The target is an acyl carrier protein from Streptomyces, or possibly one domain of it.

Target sequence: MRAEAAATIRAFLARRFPDETVEDGQDIFATGLATSLFTMELVRFVERTFGFEVPDRELQMSSFRSIDAMADLVVRMDTASATG

Starting antibody Fv, numbered sequentially along each chain: VH: QVQLVQSGAEVKKPGASVKVSCKASGYTLSLVGISWVRQAPGQGIEWMGWISRKDGSTNYAQKVQGRVTMTTDRSTSTAYMDLRSLRSDDTAVYYCARSRYYRDGGTIFITDIDVWGQGTTVTVSS VL: DVVMTQSPLSLPVTLGQPASISCRSSQSLVDSDGFINLNWFQQRPGQSPRRLIYKGSLRASGVPDRFSGSGSGTDFTLKISRVEAEDVGFYYCMQLLQLPLTFGGGTKVEIK

Here is the predicted structure of the unmutated complex.
Amino acid sequence: MRAEAAATIRAFLARRFPDETVEDGQDIFATGLATSLFTMELVRFVERTFGFEVPDRELQMSSFRSIDAMADLVVRMDTASATG
Amino acid sequence: QVQLVQSGAEVKKPGASVKVSCKASGYTLSLVGISWVRQAPGQGIEWMGWISRKDGSTNYAQKVQGRVTMTTDRSTSTAYMDLRSLRSDDTAVYYCARSRYYRDGGTIFITDIDVWGQGTTVTVSS
Amino acid sequence: DVVMTQSPLSLPVTLGQPASISCRSSQSLVDSDGFINLNWFQQRPGQSPRRLIYKGSLRASGVPDRFSGSGSGTDFTLKISRVEAEDVGFYYCMQLLQLPLTFGGGTKVEIK
Repeated sequence: MRAEAAATIRAFLARRFPDETVEDGQDIFATGLATSLFTMELVRFVERTFGFEVPDRELQMSSFRSIDAMADLVVRMDTASATG
Repeated sequence: QVQLVQSGAEVKKPGASVKVSCKASGYTLSLVGISWVRQAPGQGIEWMGWISRKDGSTNYAQKVQGRVTMTTDRSTSTAYMDLRSLRSDDTAVYYCARSRYYRDGGTIFITDIDVWGQGTTVTVSS
Repeated sequence: DVVMTQSPLSLPVTLGQPASISCRSSQSLVDSDGFINLNWFQQRPGQSPRRLIYKGSLRASGVPDRFSGSGSGTDFTLKISRVEAEDVGFYYCMQLLQLPLTFGGGTKVEIK
């Protein structure tokens, strides 16, 4: 789950920023690679790709700031479904 | 790890029905469902339909529409496929498979099929 | 319906040599995120299908790196860089652009 999520997110960012190398732990907003408006695009991408609705508490830049952060979000959502 | 465990092999006569079960063990995301596919001897793989684990909504392939009913039981994490009015050309191995999806404008999009059940052989013979 | 055409139907390969399987779709499988809505599956003799490649080029967990997927809007390739004995079986492409999901006809890989 997590490794595949990271690979998918990495591939998406590579297509969006083809001249950049984005490390898994790199904060894409703090380094200026992406704007805060890009966050909405990331939210929709994650929802479409991984099959969950991002809850309001996760609609913030910290959940989407890196490949690692988004992969961790996917794992949290996968774990939350098991408890339901 | 997620596993899909299907019910055992079935032998049926033409005109009968078969109900195949698919129990999920482990974890399932909130917007996942179960696809059902089949593979007849010497033939390729045919998608039969899909059911949402969340709300039970379905989408059936036109070839089997009217003869198939897919259901879920959330309390047991089990999906079912009931195929009626069996014919000899329904002889196949039937698979359930975990399907990730999203909905846009009322339309279902399956984005991945990642885990397959072990298969259930259904033989329809006189 | 999206028609998937797969070739060759039979692919005898010498151990240790590369193998290449082609899949063609009747319409583009590229989505708005730039991903190819195509999976590749392996079905070993007597077993259920196993996902090898998703999104056209991403390797599934536990799949050896000798497997790779590539392609453009309607033409796709699965490559095995060095065929091993365990790679014998059937290989299928499947499109996920739209319902109904449709599969290529399959390619039987065997050791000659």

All structures and binding outcomes here were predicted by computation, not measured.

## Round 1

H:Val32Lys/H:Arg100Asn/L:Asn37Asp ranked far higher than the starting design and became the current lead. (H: and L: mark the antibody's heavy and light chains; unprefixed residues are the target's.) In CDR-H1, H:Lys32 reached the backbone of Phe50 with a hydrogen bond, where valine had made no steady contact. In CDR-H3, H:Arg100 had bonded to that backbone and packed on Met1, whereas the shorter asparagine bonded to the Thr49 backbone. Neither residue at L:37 engaged the target. Elsewhere, H:Thr111 gained a bond to the Arg48 backbone. Better pairing with this stretch of main chain may have helped, though no substitution was isolated.

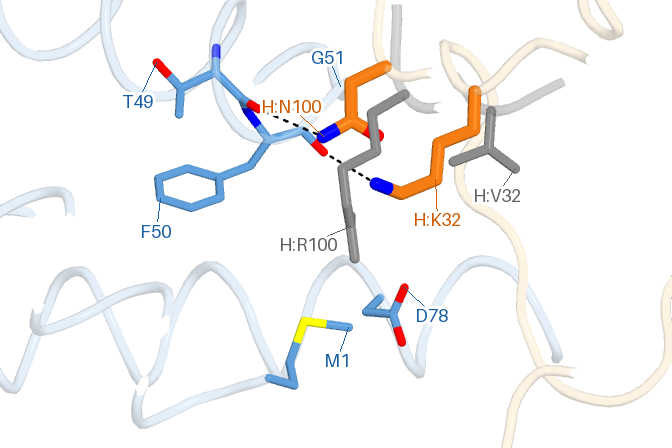
H:Arg100Asn and H:Val32Lys near Thr49, Phe50 and Gly51, with old side chains gray, new ones orange and target residues blue. The close-ups each come from a single predicted structure, whose polar contacts are dashed; the text goes by what most predictions agree on, which may be fewer bonds.

## Round 2

With H:Leu31Asn/H:Lys32Val/H:Lys54Glu, predicted affinity fell sharply. The model could no longer place the antibody reliably. In the current lead, H:Leu31 lay against Gly51, Phe52 and Glu53, H:Lys32 bonded to the Phe50 backbone, and H:Lys54 in CDR-H2 formed a salt bridge with Glu53. Losing hydrophobic packing and a hydrogen-bond donor while placing an acid near Glu53 could all have contributed.

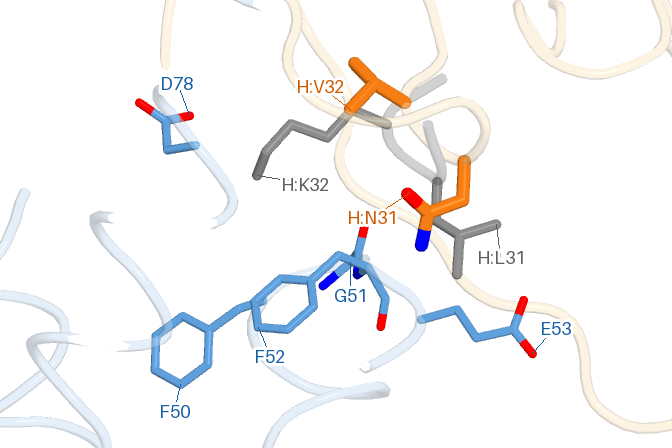
H:Leu31Asn and H:Lys32Val beside the target's Phe50 to Glu53.

## Round 3

H:Tyr27Leu/H:Asn100Asp ranked far lower. Position H:27 only grazed the target before and after. H:Asp100 lost the bond to the Thr49 backbone, H:Leu31 lost some packing, and the H:Lys54 salt bridge disappeared. Aspartate cannot donate a hydrogen bond to a backbone carbonyl as asparagine can, a plausible cause.

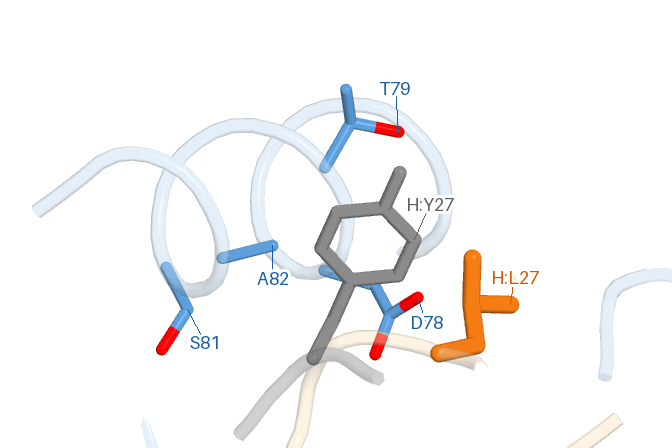
H:Tyr27Leu near Asp78, Ser81 and Ala82.

## Round 4

L:Tyr54Ser/L:Ser61Gly made the modelled interaction much weaker. The framework residue L:Tyr54 had packed on Glu4 and hydrogen-bonded to its backbone and to Thr8; serine only brushed Glu4. In CDR-L2, glycine kept the main-chain bond to Glu4 but lost the side-chain bond and packing of L:Ser61. Both smaller residues thus loosened the hold on this helix.

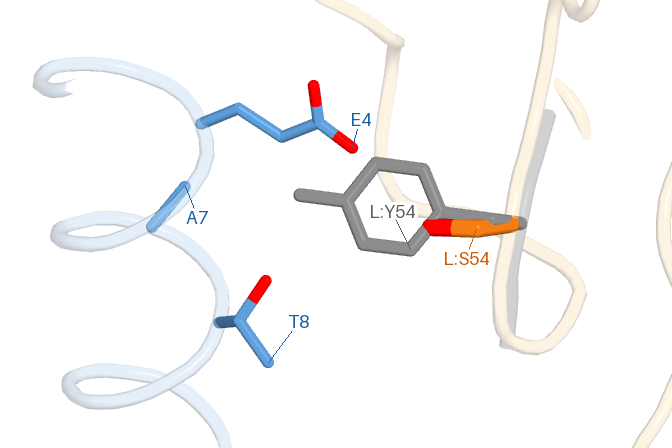
L:Tyr54Ser facing Glu4, Ala7 and Thr8.

## Round 5

H:Tyr102Leu alone greatly reduced predicted binding. Both side chains packed on Arg48 from CDR-H3, so the contacts did not explain the drop. An aromatic face can stack against arginine's charged group, which leucine cannot, and this may have mattered.

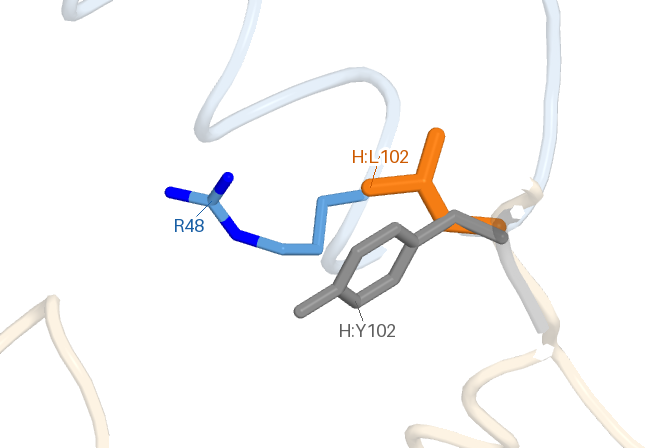
H:Tyr102Leu against Arg48.

## Round 6

H:Tyr27Trp/H:Arg98Lys left predicted binding essentially unchanged, and the current lead was kept. Both original residues had only skimmed Asp78, and neither replacement made steady contact. The H:Lys54 salt bridge and the H:Asn100 bond to Thr49 vanished, while H:Thr111 switched from the Arg48 backbone to that of Thr49. These polar contacts appeared somewhat interchangeable or dispensable.

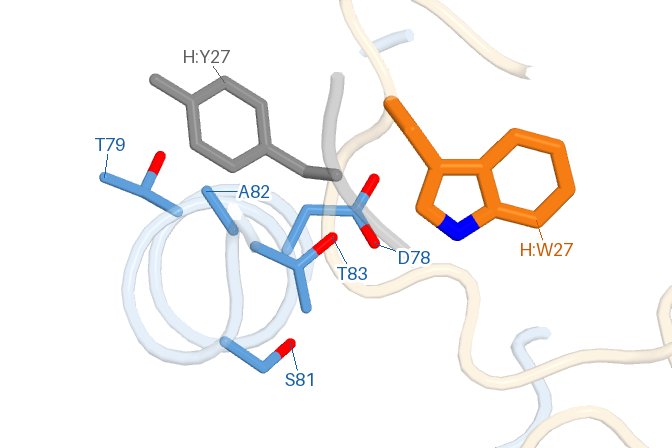
H:Tyr27Trp near Asp78, Ser81 and Ala82.

## Round 7

H:Tyr27Gln/H:Thr28Gln/H:Leu31Tyr ranked far lower. No dependable binding pose emerged. Of these CDR-H1 residues, H:Tyr27 and H:Thr28 had been peripheral, while H:Leu31 had packed along Gly51 to Glu53 and bonded backbone to backbone with Gly51. A bulky tyrosine may have fitted poorly there, although the glutamines could also have disturbed the loop.

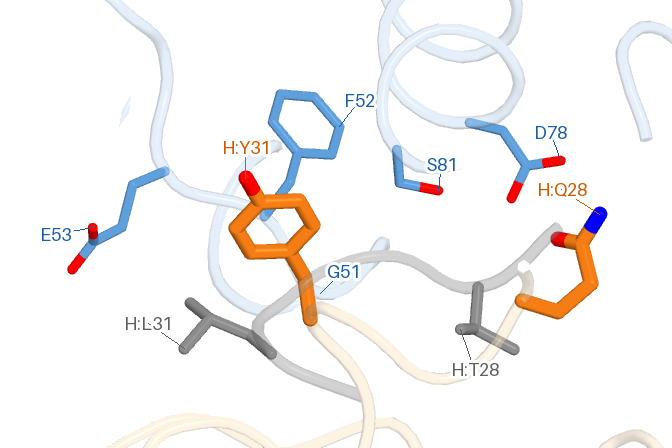
H:Leu31Tyr and H:Thr28Gln, laid onto the earlier design's pose, near Gly51, Phe52, Glu53 and Ser81.

## Round 8

Predicted affinity dropped steeply with H:Leu31Phe/H:Thr111Leu/L:Phe35Leu. The antibody's position again became uncertain. Besides enlarging H:31, the variant removed the H:Thr111 hydroxyl near the Arg48 backbone and the CDR-L1 ring that had covered Ala11, Phe12, Arg15 and Phe45. Leucine might fill that largely hydrophobic patch less well, but the effects could not be separated.

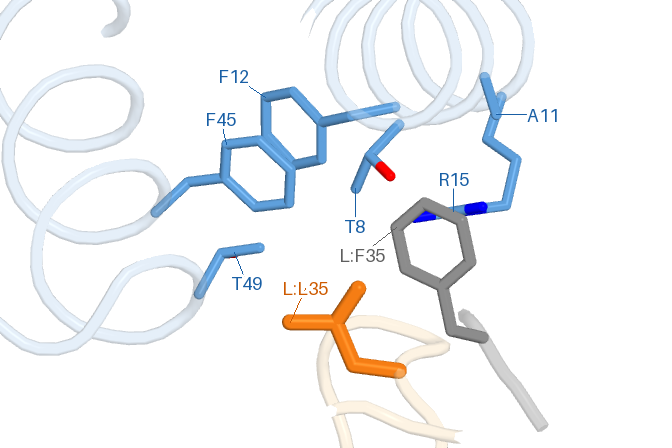
L:Phe35Leu among Ala11, Phe12, Arg15 and Phe45.

## Round 9

H:Thr28Ser/H:Asn100Arg/H:Ile113Val reduced predicted binding. The restored H:Arg100 packed on Phe50 and bonded to its backbone instead of Thr49's. H:Ser28 lost a marginal contact with Ser81, and H:113 remained off the interface. H:Leu31 lost its packing on Gly51 and Glu53, and H:Lys54 its salt bridge, suggesting that the long arginine may have displaced neighbouring loops.

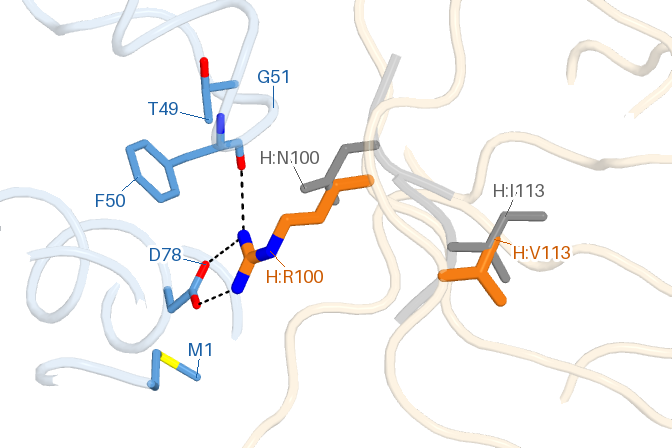
H:Asn100Arg and H:Ile113Val, with Thr49, Phe50 and Gly51.

## Round 10

The modelled interaction got weaker with H:Tyr102His/L:Ser61Gly. Histidine still packed on Arg48, while glycine again kept only the main-chain bond to Glu4. The loss was milder than with H:Leu102, consistent with a ring being useful there, though the missing serine side chain clouded the comparison.

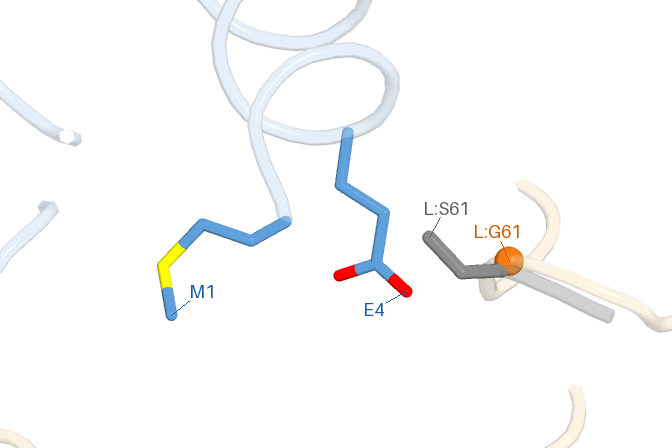
L:Ser61Gly beside Met1 and Glu4.

## Round 11

L:Asp33Tyr improved predicted binding and was carried forward as the current lead. Old and new CDR-L1 residues both packed on Phe12 and Phe45. With the partners unchanged, the gain probably came from chemistry: an aromatic ring suits phenylalanines better than a carboxylate, which is costly to strip of water.

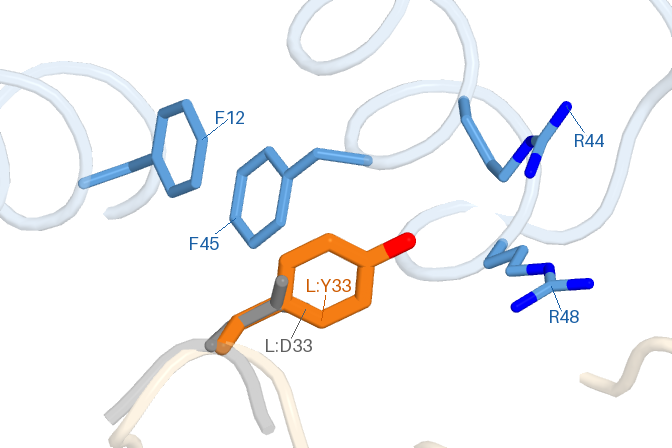
L:Asp33Tyr beside Phe12, Phe45 and Arg48.

## Round 12

H:Ser30Ala/H:Tyr102Phe/L:Tyr33Thr ranked lower. The small L:Thr33 kept Phe45 but no longer reached Phe12. H:Phe102 still packed on Arg48, and H:Ala30 lost only a glancing contact with Asp78. The H:Thr111 bond to Arg48 also went. Thinner coverage of the phenylalanines was a likely contributor, though the lost tyrosine hydroxyl at H:102 may have counted too.

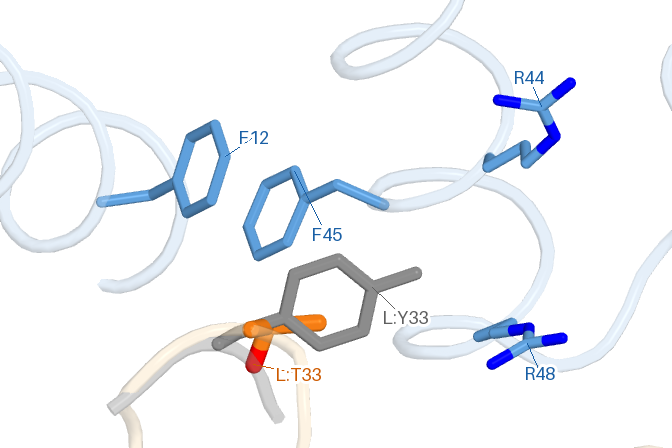
L:Tyr33Thr near Phe12 and Phe45.

## Round 13

L:Tyr33Gly/L:Phe35Asp/L:Tyr54Ser caused a large fall in predicted affinity. The model found no convincing pose. The variant stripped the light chain of the rings covering Phe12 and Phe45 and of the tyrosine holding Glu4 and Thr8. It also introduced a charge where the target offered mostly hydrophobic surface.

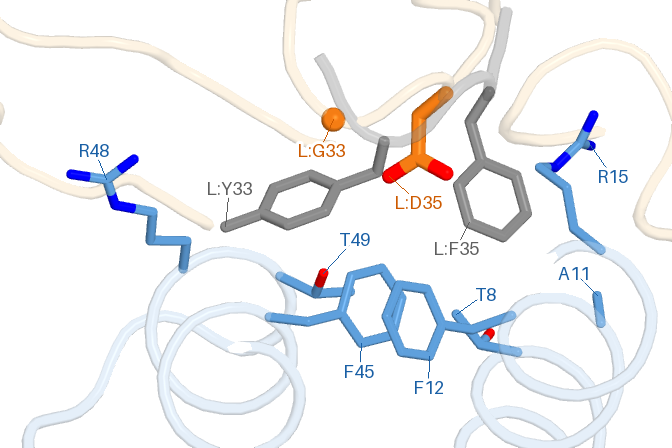
L:Phe35Asp and L:Tyr33Gly, laid onto the earlier design's pose, near Ala11, Phe12 and Phe45.

## Round 14

With H:Tyr27Phe/H:Lys54Leu/L:Tyr33Trp, predicted binding was reduced. Tryptophan kept Phe12 and Phe45 and also reached Arg44 and Arg48. H:Leu54 gave up the Glu53 salt bridge, and H:27 made no steady contact in either form. That bridge had disappeared without net cost in round 6, so the larger ring may have fitted less well despite its wider reach; the cause remained unresolved.

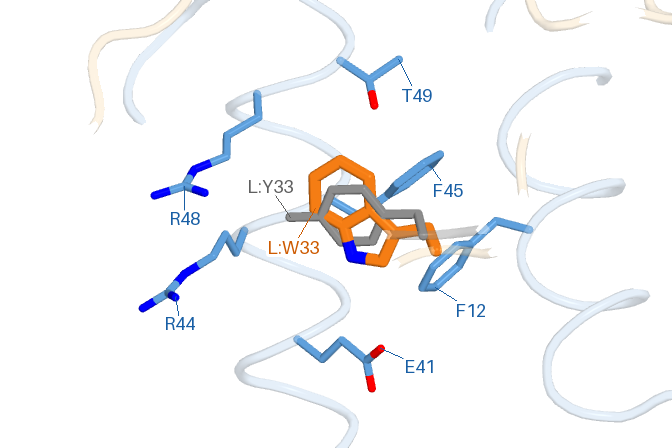
L:Tyr33Trp among Phe12, Arg44, Phe45 and Arg48.

## Round 15

H:Arg98Gly/L:Ala60Ser ranked higher and became the current lead. Glycine lost arginine's faint contact with Asp78, and L:60 only grazed Glu4 either way. The gains came elsewhere: H:Tyr27 packed on Ala82, the H:Leu29 backbone bonded to Asp78, and H:Lys32 bonded to the Gly51 backbone. The H:Lys54 salt bridge, the H:Thr111 bond and H:Asn100's packing on Phe50 were lost. Removing the arginine at the base of CDR-H3 may have let CDR-H1 settle against the target, but neither substitution was tested alone.

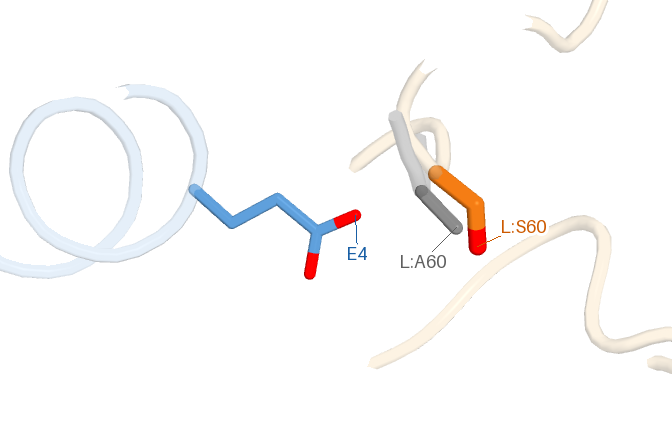
L:Ala60Ser next to Glu4.

## Round 16

H:Thr28Tyr/L:Tyr54Leu/L:Ser60Ala made the modelled interaction much weaker. H:Tyr28 traded threonine's hydrogen bond to Asp78 for packing on Asp78 and Ala82, while H:Tyr27 lost its own Ala82 contact. L:Leu54 lost the bonds to Glu4 and Thr8, L:60 stayed marginal, and H:Asp112 came unfavourably close to the likewise acidic Glu4. Every variant lacking L:Tyr54 had fared much worse, although each carried other substitutions.

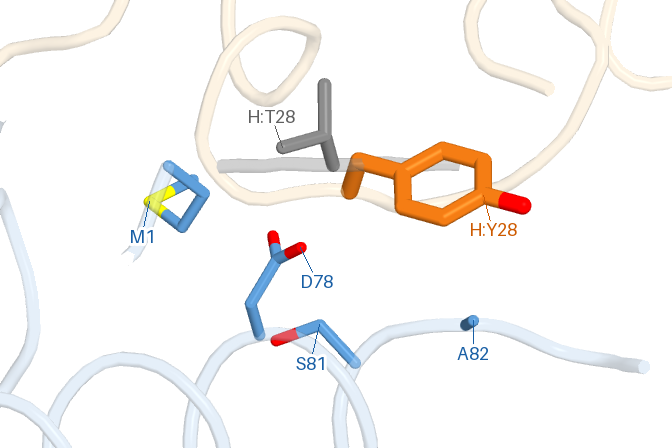
H:Thr28Tyr near Asp78, Ser81 and Ala82.

## Final design

The round 15 design was best overall, ranking far above the start with a confidently predicted interface. It carried H:Val32Lys/H:Arg98Gly/H:Arg100Asn/L:Asp33Tyr/L:Asn37Asp/L:Ala60Ser.

Final sequence: VH: QVQLVQSGAEVKKPGASVKVSCKASGYTLSLKGISWVRQAPGQGIEWMGWISRKDGSTNYAQKVQGRVTMTTDRSTSTAYMDLRSLRSDDTAVYYCAGSNYYRDGGTIFITDIDVWGQGTTVTVSS VL: DVVMTQSPLSLPVTLGQPASISCRSSQSLVDSYGFIDLNWFQQRPGQSPRRLIYKGSLRSSGVPDRFSGSGSGTDFTLKISRVEAEDVGFYYCMQLLQLPLTFGGGTKVEIK

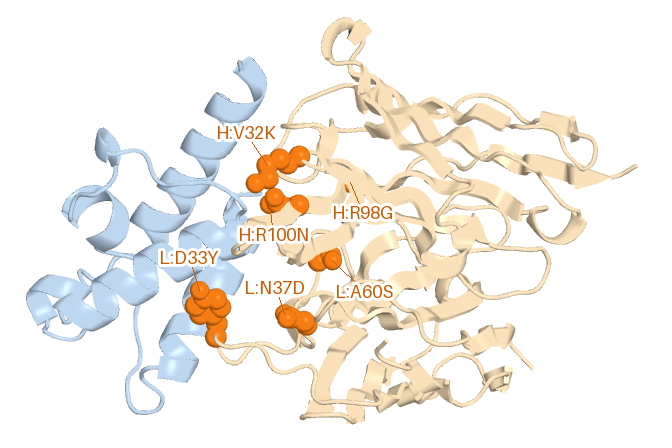
The whole final complex, with the target pale blue, the antibody pale orange and side chains differing from the start as orange spheres.

## What the predictions favored

The predictions favored aromatic rings over the target's Phe12 and Phe45, supplied by L:Tyr33 and L:Phe35, with L:Leu58 packing on nearby Thr8 and Ala11. At Arg48 they favored H:Tyr102, joined in the final design by a salt bridge from H:Asp104. The support for tyrosine at L:33 and H:102 was the most direct, coming from single substitutions.

Glu4 called for polar partners: a salt bridge from L:Arg51 and hydrogen bonds from L:Ser61 and L:Tyr54, which also held Thr8. The backbone from Thr49 to Gly51 suited donors such as H:Lys32 and H:Asn100. Asp78 took hydrogen bonds from H:Thr28 and H:Leu29, whose side chain packed on Phe52.

Changes to avoid, mostly inferred from combined substitutions, were replacing H:Leu31 with polar or aromatic residues, putting an acid at H:100, shrinking L:Tyr54 or L:Ser61, and removing the rings at L:33, L:35 or H:102. Acids near Glu4 also looked undesirable, and H:Asp114 remained a possible source of repulsion there.